# Reshaping a nanobody interface on Drosophila Whacked

The target was Whacked (wkd), a TBC1 domain family member from Drosophila melanogaster: MATAPRSLDTISLCSTVSSCPDRNGFYGGFQRTDKPKEPLSKAQIIAREKKWLYMIDNWSIYMSKNYKKIRDRCRKGIPKSVRPKAWFYLSGAYLLKKKNPNVYNELLEKPGNPTTIEEIKKDKHRQFPFHEMFLDEQKVGQIELFNVLKAYSIYNPKVGFCQAQAPIAAFLLMHLPAEDAFWVFVSVCDVYLQDYFIPGLEVIQNDAGILEGLLKKTCPPVYRHLQKHKVEPLLYMTDWFLCAMTRTLPWETLLRVWDCFLAEGIRVIFKVALVIIGASLSRHKVRKTCTGLCETLAVLRSPEEHIVEEEFIINNMMRLNLRVEDFQIEHTRQKARRAKQKAQQEAESSGSGNGHRRNMPTL

The starting binder was a 120-residue nanobody, numbered sequentially rather than by an antibody scheme: QVQLQESGGGLVQPGGSLRLSCAASGFTFSEYWMSWVRQAPGEGREWVSSIRGSGGSTYYADSVKGRFTIARDNVKNTLYLLMDSLKSDDTAVYYCAKDSYEFLGDFDYWGQGTQVTVSS

Predicted starting complex, target first:
Amino acid sequence: MATAPRSLDTISLCSTVSSCPDRNGFYGGFQRTDKPKEPLSKAQIIAREKKWLYMIDNWSIYMSKNYKKIRDRCRKGIPKSVRPKAWFYLSGAYLLKKKNPNVYNELLEKPGNPTTIEEIKKDKHRQFPFHEMFLDEQKVGQIELFNVLKAYSIYNPKVGFCQAQAPIAAFLLMHLPAEDAFWVFVSVCDVYLQDYFIPGLEVIQNDAGILEGLLKKTCPPVYRHLQKHKVEPLLYMTDWFLCAMTRTLPWETLLRVWDCFLAEGIRVIFKVALVIIGASLSRHKVRKTCTGLCETLAVLRSPEEHIVEEEFIINNMMRLNLRVEDFQIEHTRQKARRAKQKAQQEAESSGSGNGHRRNMPTL
Amino acid sequence: QVQLQESGGGLVQPGGSLRLSCAASGFTFSEYWMSWVRQAPGEGREWVSSIRGSGGSTYYADSVKGRFTIARDNVKNTLYLLMDSLKSDDTAVYYCAKDSYEFLGDFDYWGQGTQVTVSS
């Protein structure tokens, strides 16, 4: 092995990026540029559709006794014709809707919080502005987006509305009828991204720390570069995670990532982020041009096209050797760090009583 | 035309406190994330803190957590940075930056900066 760090994940990301060309004459790793992936035949598509419909018809059995098959089929990509129904089941929205048959319509009849309504109105026009659903229909897509966001703000008043929710809701409405989209949206916001949208947006800060720890493990040269230039993870990862990649990835890659995300949860978002960061900054040539904060953020916000291609993202995220235990270790480390930080702050406050924070005027 | 003007910098002893202000005009201030970014002599720019348009979310670099507080007054279109327990490492030019509406860390416009010097 040319490089053999103790983590296999570091080998798969860093060892594929080199100053030398690969056997096909290409710099920069795994990218194969000589042939596109051959499309599935019509018969192959139909066969996959049948397998998905059978799995959906037997959903509770598959979820309880054969989840691995659900996961593996999600990783292959869900056929376009069945994807909306598959997402409805994967998210658990089918149970939410069944338990709450009139709730969406009842929520739509309520006035909502006036301040929240104004925030939603300002933000909804910015979502997918060139997509025909939100442009050409004049009002239908925009009306449905408003309705879903309003209904959610009433459904979960602890959250209300967060700007990052609008692209998620819009994305779901491009695939699902409004009520179904609402229940998938509820599941995503309240289960997959639990507590992300509580005012103050404090929860994402823990995940920023976890991402940094996982980057240190999986690609140490990139981690050291970001540390050297004081590039804090919140600056590049916040919209990736809060919007569940809906503002970050090209359309076909986004669909494939969501096929995995609804099956496997937030770990998929972490893995996709690690692939983007690692592949974007693994080459020394690129790091040389990233001599400061703004230059580095620009590279991470506009990754090279081959890095965000469907095959590259899915294959490299599956090659990351990150187990559930690796995420748990980082979660525990970040929890301990925050507990220590809070205990230290409380000791300083009780001892002095005159900390700047306690005397800061309300603004 | 977007304008950002910082003030409130100066010379302070270690352990001291200082309040920076940034007067903003030329855009709907309350709709945008605002940030403080600093640059020490001979070093690159370092993000310090950011605040959401509504004021409801604040983020801090690890180096300033617990010591600095970002705030905004959307009536006066003014951004603040309250700095406490100042250290020599905090010596820098402090810039007010308008962030994008949708992205943290996409610094569209910058002020001219205000100098903070922490020395005994």
């Amino acid at each position: 092995m040319a490089t053999a760090p103790r983590s296999l994940d570091t080998i798969s990301l860093c060892s594929t990026v080199s100053s030398c060309p690969d056997r096909n004459g290409f710099y920069g790793g795994f990218q194969r540029t000589d042939k596109p992936k051959e499309p599935l035949s019509k018969a192959q598509i139909i066969a996959r559709e049948k397998k998905w419909l059978y799995m959906i018809d037997n959903w509770s059995i598959y979820m309880s006794k054969n989840y691995k098959k659900i996961r593996d089929r999600c990783r292959k990509g869900i056929p376009k014709s069945v994807r909306p129904k598959a997402w409805f089941y994967l998210s658990g929205a089918y149970l939410l809707k069944k338990k709450n048959p009139n709730v969406y319509n009842e929520l739509l009849e309520k006035p909502g919080n006036p301040t929240t309504i104004e925030e939603i109105k300002k933000d909804k026009h910015r979502q997918f502005p060139f997509h025909e659903m939100f442009l050409d229909e004049q009002k239908v897509g925009q009306i449905e987006l408003f309705n879903v966001l309003k209904a959610y703000s009433i459904y979960n008043p602890k959250v209300g509305f967060c700007q990052a929710q609008a692209p998620i809701a819009a994305f779901l409405l491009m695939h699902l009828p409004a009520e179904d989209a609402f229940w998938v949206f509820v599941s995503v916001c309240d289960v997959y991204l639990q507590d992300y949208f509580i005012p103050g947006l404090e929860v994402i800060q823990n995940d920023a720390g976890i991402l940094e720890g996982l980057l240190k493990k999986t690609c140490p040269p990139v981690y050291r570069h970001l540390q050297k230039h004081k590039v804090e993870p919140l600056l590049y990862m916040t919209d990736w995670f809060l919007c569940a990649m809906t503002r970050t990835l090209p359309w076909e890659t986004l669909l494939r990532v969501w096929d995995c995300f609804l099956a496997e949860g937030i770990r998929v978002i972490f893995k996709v982020a690690l692939v983007i960061i690692g592949a974007s900054l693994s080459r020394h040539k690129v790091r040389k041009t990233c001599t400061g904060l703004c230059e580095t953020l620009a590279v991470l916000r506009s990754p090279e096209e081959h890095i965000v291609e469907e095959e590259f993202i899915i294959n490299n995220m599956m090659r990351l050797n990150l187990r559930v235990e690796d995420f748990q270790i980082e979660h525990t480390r970040q929890k301990a760090r925050r507990a220590k930080q809070k205990a230290q702050q409380e000791a300083e406050s009780s001892g002095s009583g005159n900390g700047h924070r306690r005397n800061m005027p309300t603004l | 035309q977007v304008q950002l003007q910082e003030s409130g910098g100066g010379l302070v002893q270690p352990g001291g406190s200082l309040r920076l202000s940034c007067a903003a005009s030329g855009f709907t201030f309350s709709e945008y994330w605002m940030s403080w970014v600093r640059q020490a002599p001979g070093e690159g720019r370092e993000w310090v803190s950011s605040i959401r348009g509504s004021g409801g979310s604040t983020y801090y670099a690890d180096s300033v957590k617990g010591r600095f507080t970002i705030a905004r007054d959307n009536v006066k279109n003014t951004l603040y940075l309250l700095m406490d327990s100042l250290k020599s490492d905090d010596t820098a030019v402090y810039y007010c930056a308008k962030d994008s509406y949708e992205f943290l860390g996409d610094f569209d416009y910058w002020g001219q900066g205000t100098q903070v010097t922490v020395s005994s």

The largely helical site on the target combined a hydrophobic patch (Leu201, Ile204, Leu234, Leu235), a polar region (Asp123, Arg126, Gln163, Arg247), and further charges including Glu212, Glu232, Asp239 and Arg301. All structures and binding effects here were computed, not measured.

## The framework and CDR3

The first mutant combined D62K, Y101E and E102Y. Framework Asp62 had sat near target Glu232, while CDR3 Tyr101 hydrogen-bonded to target Asp123 and binder Glu102 paired with target Arg247. All told, the variant was predicted to bind slightly more strongly, and it became the parent sequence, the base for further edits. Lys62 formed a salt bridge with target Glu212 and a backbone hydrogen bond to Glu232. Binder Tyr102 lay against target Arg126, Gln163 and Arg247, while Glu101 made little contact.

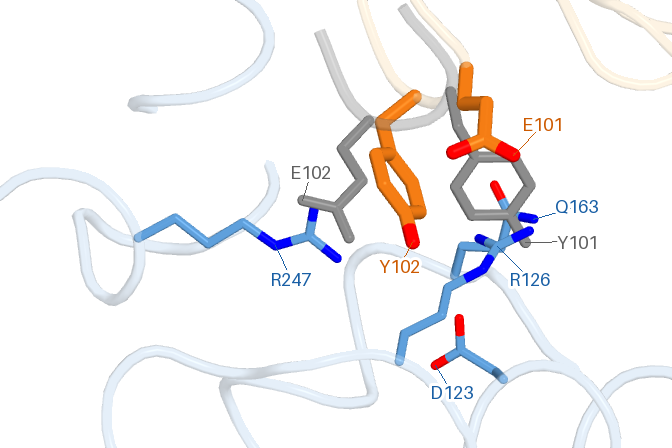
E102Y and Y101E are shown with old side chains gray, new ones orange, and target Asp123, Arg126, Gln163 and Arg247 blue. Each close-up shows one of several predicted models, with close polar atoms joined by dashes; the discussion ignores those that don't recur across predictions.

K62D alone removed the lysine that engaged target Glu212 and Glu232. Predicted binding dropped steeply, and Lys62 stayed. The mutant could not be placed reliably, probably because an aspartate was repelled by those glutamates.

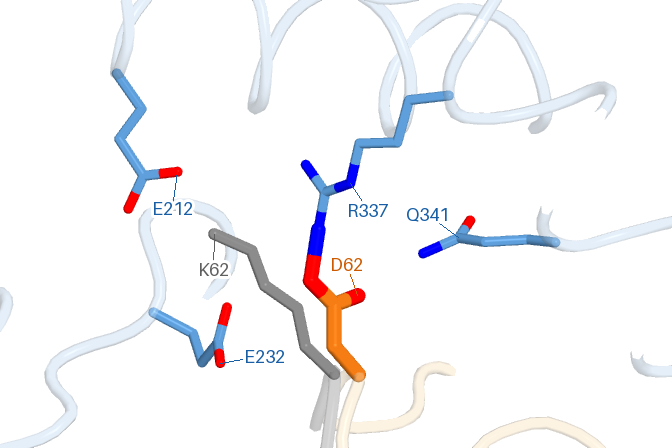
K62D is shown with target Glu212, Glu232, Arg337 and Gln341.

## CDR2 and the middle of CDR3

G53S and S54K changed two CDR2 residues that had no steady target contact. This form performed worse than the parent sequence in the prediction and was dropped. Lys54 only grazed target Glu119, while binder Tyr59 lost its hold on target Leu201 and binder Lys65 its hydrogen bond to target Gln205. The edits may have disturbed the loop's shape.

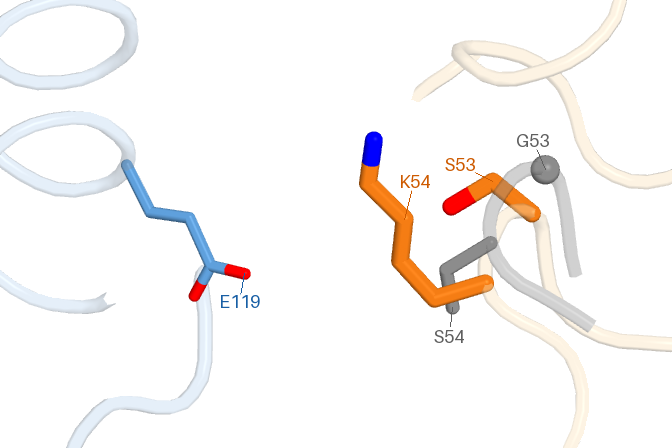
S54K and G53S are shown with target Glu119.

Y59W replaced a tyrosine that hydrogen-bonded to the backbone of target Leu201 and rested against Leu201, Ile204, Gln205 and Leu234. Relative to the parent sequence, it was expected to bind about the same, and it was not kept. The larger ring reached target Thr238 but gave up the hydrogen bond, perhaps an even trade.

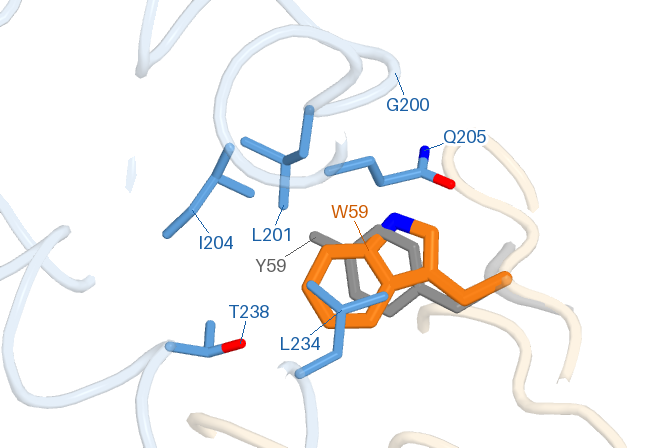
Y59W is shown with target Gly200, Leu201, Ile204, Gln205, Leu234 and Thr238.

Y59W was then paired with F103R, which replaced a phenylalanine lying against target Asp239. The prediction classed this mutant as slightly affinity-enhancing, and both edits were carried forward. Arg103 formed a salt bridge with Asp239, despite lying close to target Arg301. Since Y59W alone had been neutral, the arginine probably supplied the gain.

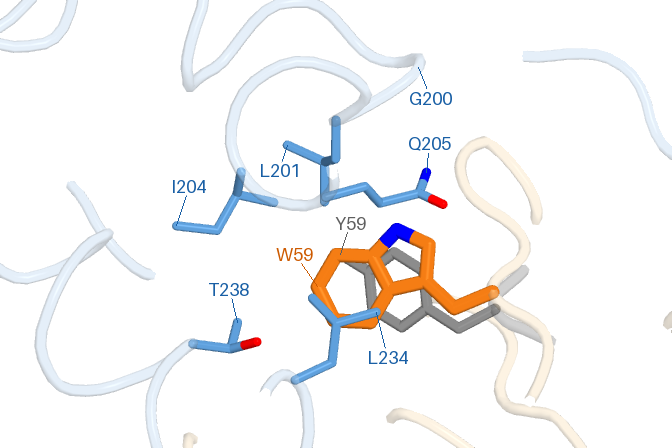
The double mutant's Y59W is shown with target Gly200, Leu201, Ile204, Gln205, Leu234 and Thr238.

Y102N, R103E and L104V came together. Binder Tyr102 had hydrogen-bonded to target Arg126 and Gln127, Arg103 had paired with target Asp239, and Leu104 had touched target Leu234 and Leu235. With these edits in place, modelled binding was far weaker, and the parent sequence stood. No dependable binding mode emerged. An acid facing Asp239 and the loss of bulk on either side were both plausible causes.

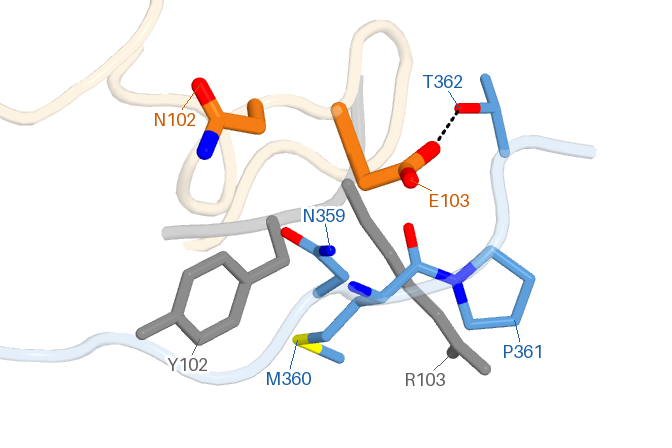
R103E and Y102N are shown with target Asn359, Met360, Pro361 and Thr362, the old binder superimposed on the new pose.

## The loops around target Arg126 and Gln163

R52Y, D99E and E101Y followed. Binder Arg52 had touched target Leu201, Asp99 had no steady partner, and Glu101 had paired with target Arg126 while sitting near acidic Asp123. Overall, the variant was predicted to bind slightly more strongly and became the parent sequence. Both new tyrosines hydrogen-bonded to target Gln163, and Tyr101 also to Asp123, while Glu99 stayed out of contact. Relieving the repulsion from Asp123 may have helped.

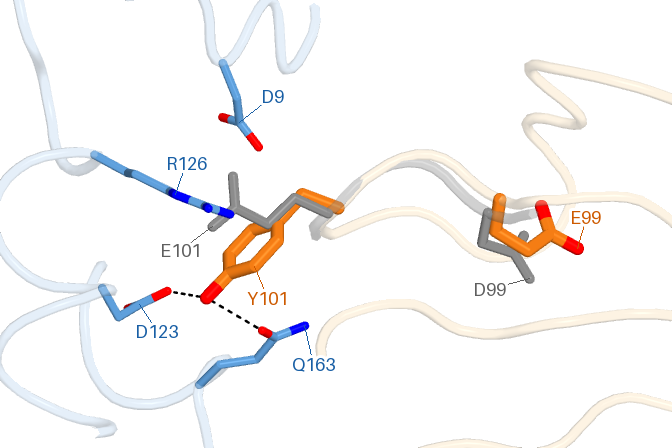
E101Y and D99E are shown with target Asp9, Asp123, Arg126 and Gln163.

Y52R, W59Y, E99D and Y102E restored four starting residues. Binder Tyr52 had engaged target Gln163, Trp59 the hydrophobic patch, Glu99 nothing steadily, and Tyr102 the polar region. Computed binding rose, and this became the parent sequence, differing from the start only by D62K and F103R. Arg52 kept a hydrogen bond to Gln163 and regained target Leu201, but Tyr59 and Glu102 touched less than their predecessors. The contacts did not readily explain the gain.

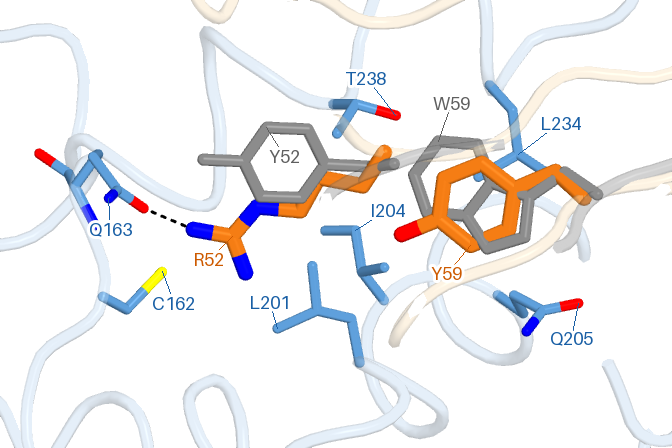
W59Y and Y52R are shown with target Cys162, Gln163, Leu201, Ile204, Gln205, Leu234 and Thr238.

S57T and E102Y altered a serine lying against target Gly200 and Leu201 and a glutamate touching target Gln163. This form performed slightly better in the prediction and was kept. Thr57 had the same partners as the serine, while Tyr102 lay against target Arg126 and Arg247. Aromatic rings often sit well against arginines, though neither edit was tested alone.

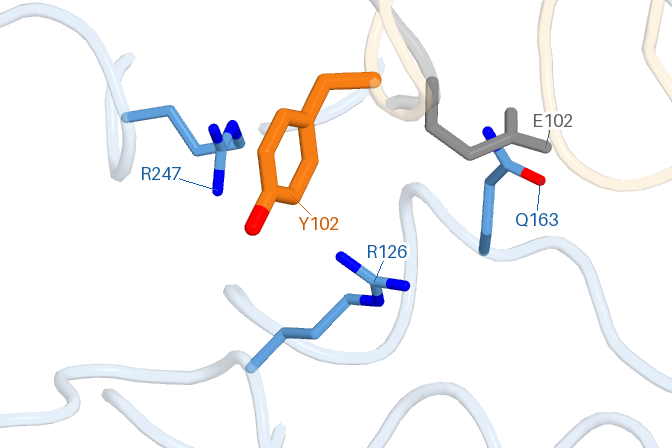
E102Y is shown with target Arg126, Gln163 and Arg247.

T57S and Y102W changed those same two contact points. Relative to the parent sequence, the mutant was expected to bind worse and was set aside. Ser57 added a hydrogen bond to the backbone of target Gly200, and Trp102 still met both arginines, but binder Tyr101 no longer leaned on target Asp123. The bulkier indole may have displaced its neighbour.

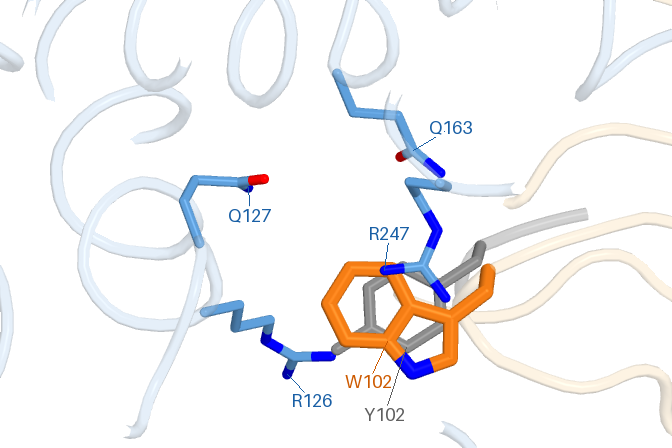
Y102W is shown with target Arg126, Gln127, Gln163 and Arg247.

## Across the three CDRs

E31D, W33G and R103W were made together. In CDR1, Glu31 had paired with target Arg126 and Trp33 had brushed target Gln163; in CDR3, Arg103 had paired with target Asp239. The mutant was predicted to be strongly affinity-reducing and was discarded. The nanobody shifted, with Asp31 pairing with target Lys122 and Arg126, and Trp103 lying against target Asp239, Trp240 and Arg301. Losing either the charge at 103 or the bulk at 33 could have been responsible.

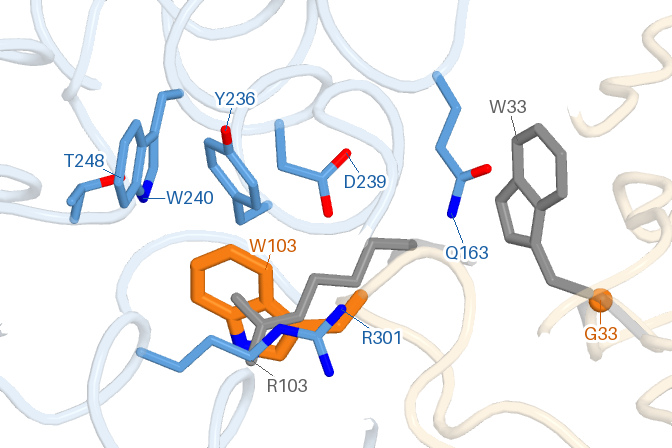
R103W and W33G are shown with target Gln163, Tyr236, Asp239, Trp240, Thr248 and Arg301.

T57S and S100E changed the threonine beside target Gly200 and Leu201 and a serine with no steady partner. With both in place, modelled binding was weaker, so neither was kept. Glu100 found a salt bridge with target Arg6, but binder Ser57 lost target Gly200, Tyr101 lost its backbone hydrogen bond to target Gln163, and Tyr102 left target Arg126. The new ion pair may have pulled CDR3 out of position.

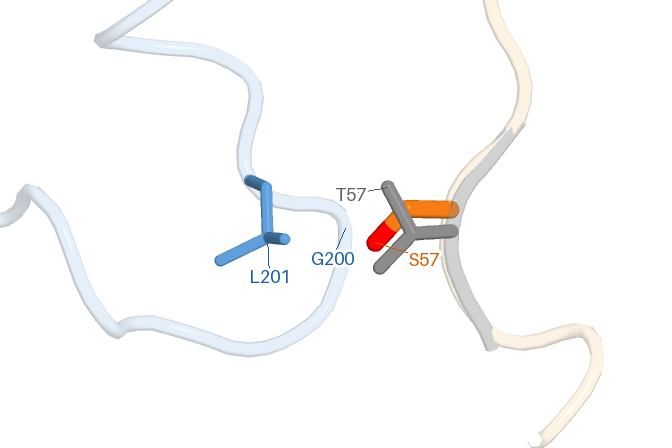
T57S is shown with target Gly200 and Leu201.

W33Q, T57V and L104S spanned all three loops. Binder Trp33 had skimmed target Gln163, Thr57 had met target Gly200 and Leu201, and Leu104 had nestled against target Leu234, Leu235 and Thr238. All told, the variant was predicted to bind far more weakly and was dropped. It had no reliable placement. Putting serine against the hydrophobic patch was a likely cause, although the other edits could have contributed.

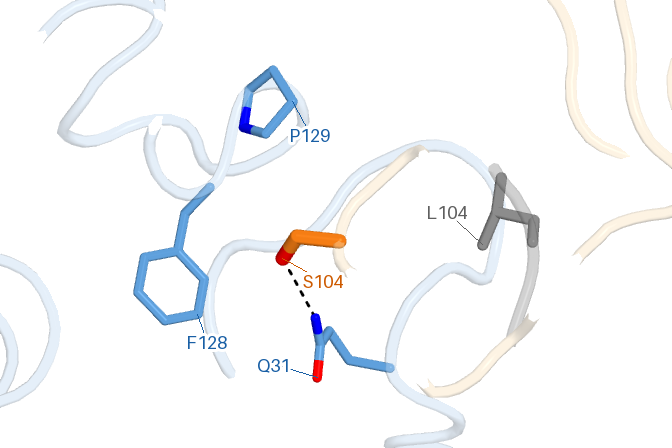
L104S is shown with target Gln31, Phe128 and Pro129, the old binder superimposed on the new pose.

T57S was also combined with Y59F and Y102L. Binder Thr57 had lain on target Gly200 and Leu201, Tyr59 had hydrogen-bonded to the Leu201 backbone, and Tyr102 had met target Arg126 and Arg247. Predicted binding rose slightly, and all three edits were kept. Ser57 retained its partners, Phe59 covered target Leu201, Gln205, Leu234 and Thr238, and Leu102 settled against target Gln163, Ala164, Cys243 and Arg247. Closer nonpolar packing may have outweighed the lost hydrogen bonding.

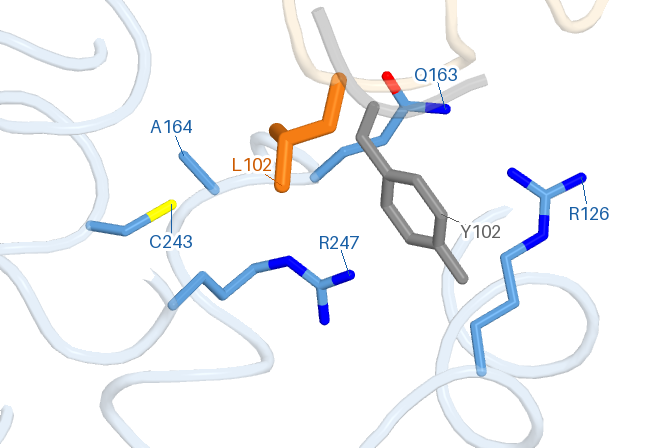
Y102L is shown with target Arg126, Gln163, Ala164, Cys243 and Arg247.

## The whole interface

That mutant was the best design overall, carrying Y59F, D62K, E102L and F103R, with a confidently modelled interface and far better predicted binding than the start: QVQLQESGGGLVQPGGSLRLSCAASGFTFSEYWMSWVRQAPGEGREWVSSIRGSGGSTFYAKSVKGRFTIARDNVKNTLYLLMDSLKSDDTAVYYCAKDSYLRLGDFDYWGQGTQVTVSS

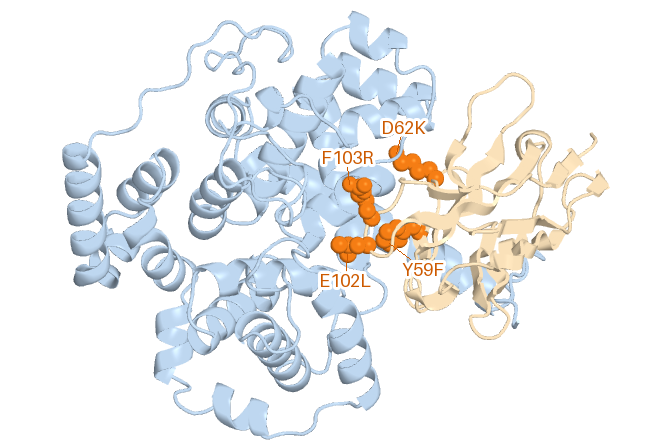
The final complex is shown with the target pale blue, the binder pale orange, and side chains that differ from the start as orange spheres.

The predictions most clearly favored lysine at binder position 62, facing target Glu212 and Glu232, and more modestly arginine at 103, beside target Asp239. On the hydrophobic patch they favored an aromatic ring at binder position 59 and leucine at 104. Toward the polar region they favored tyrosine at binder position 101 and accepted several side chains at 102, with leucine in the best design. The evidence at 101, 102 and 104 came only from combined edits.

The predictions disfavored aspartate at binder position 62. They also went against combinations that altered the CDR2 turn at 53 and 54, removed Trp33, shortened Leu104, replaced Arg103, or introduced glutamate at 100 or tryptophan at 102.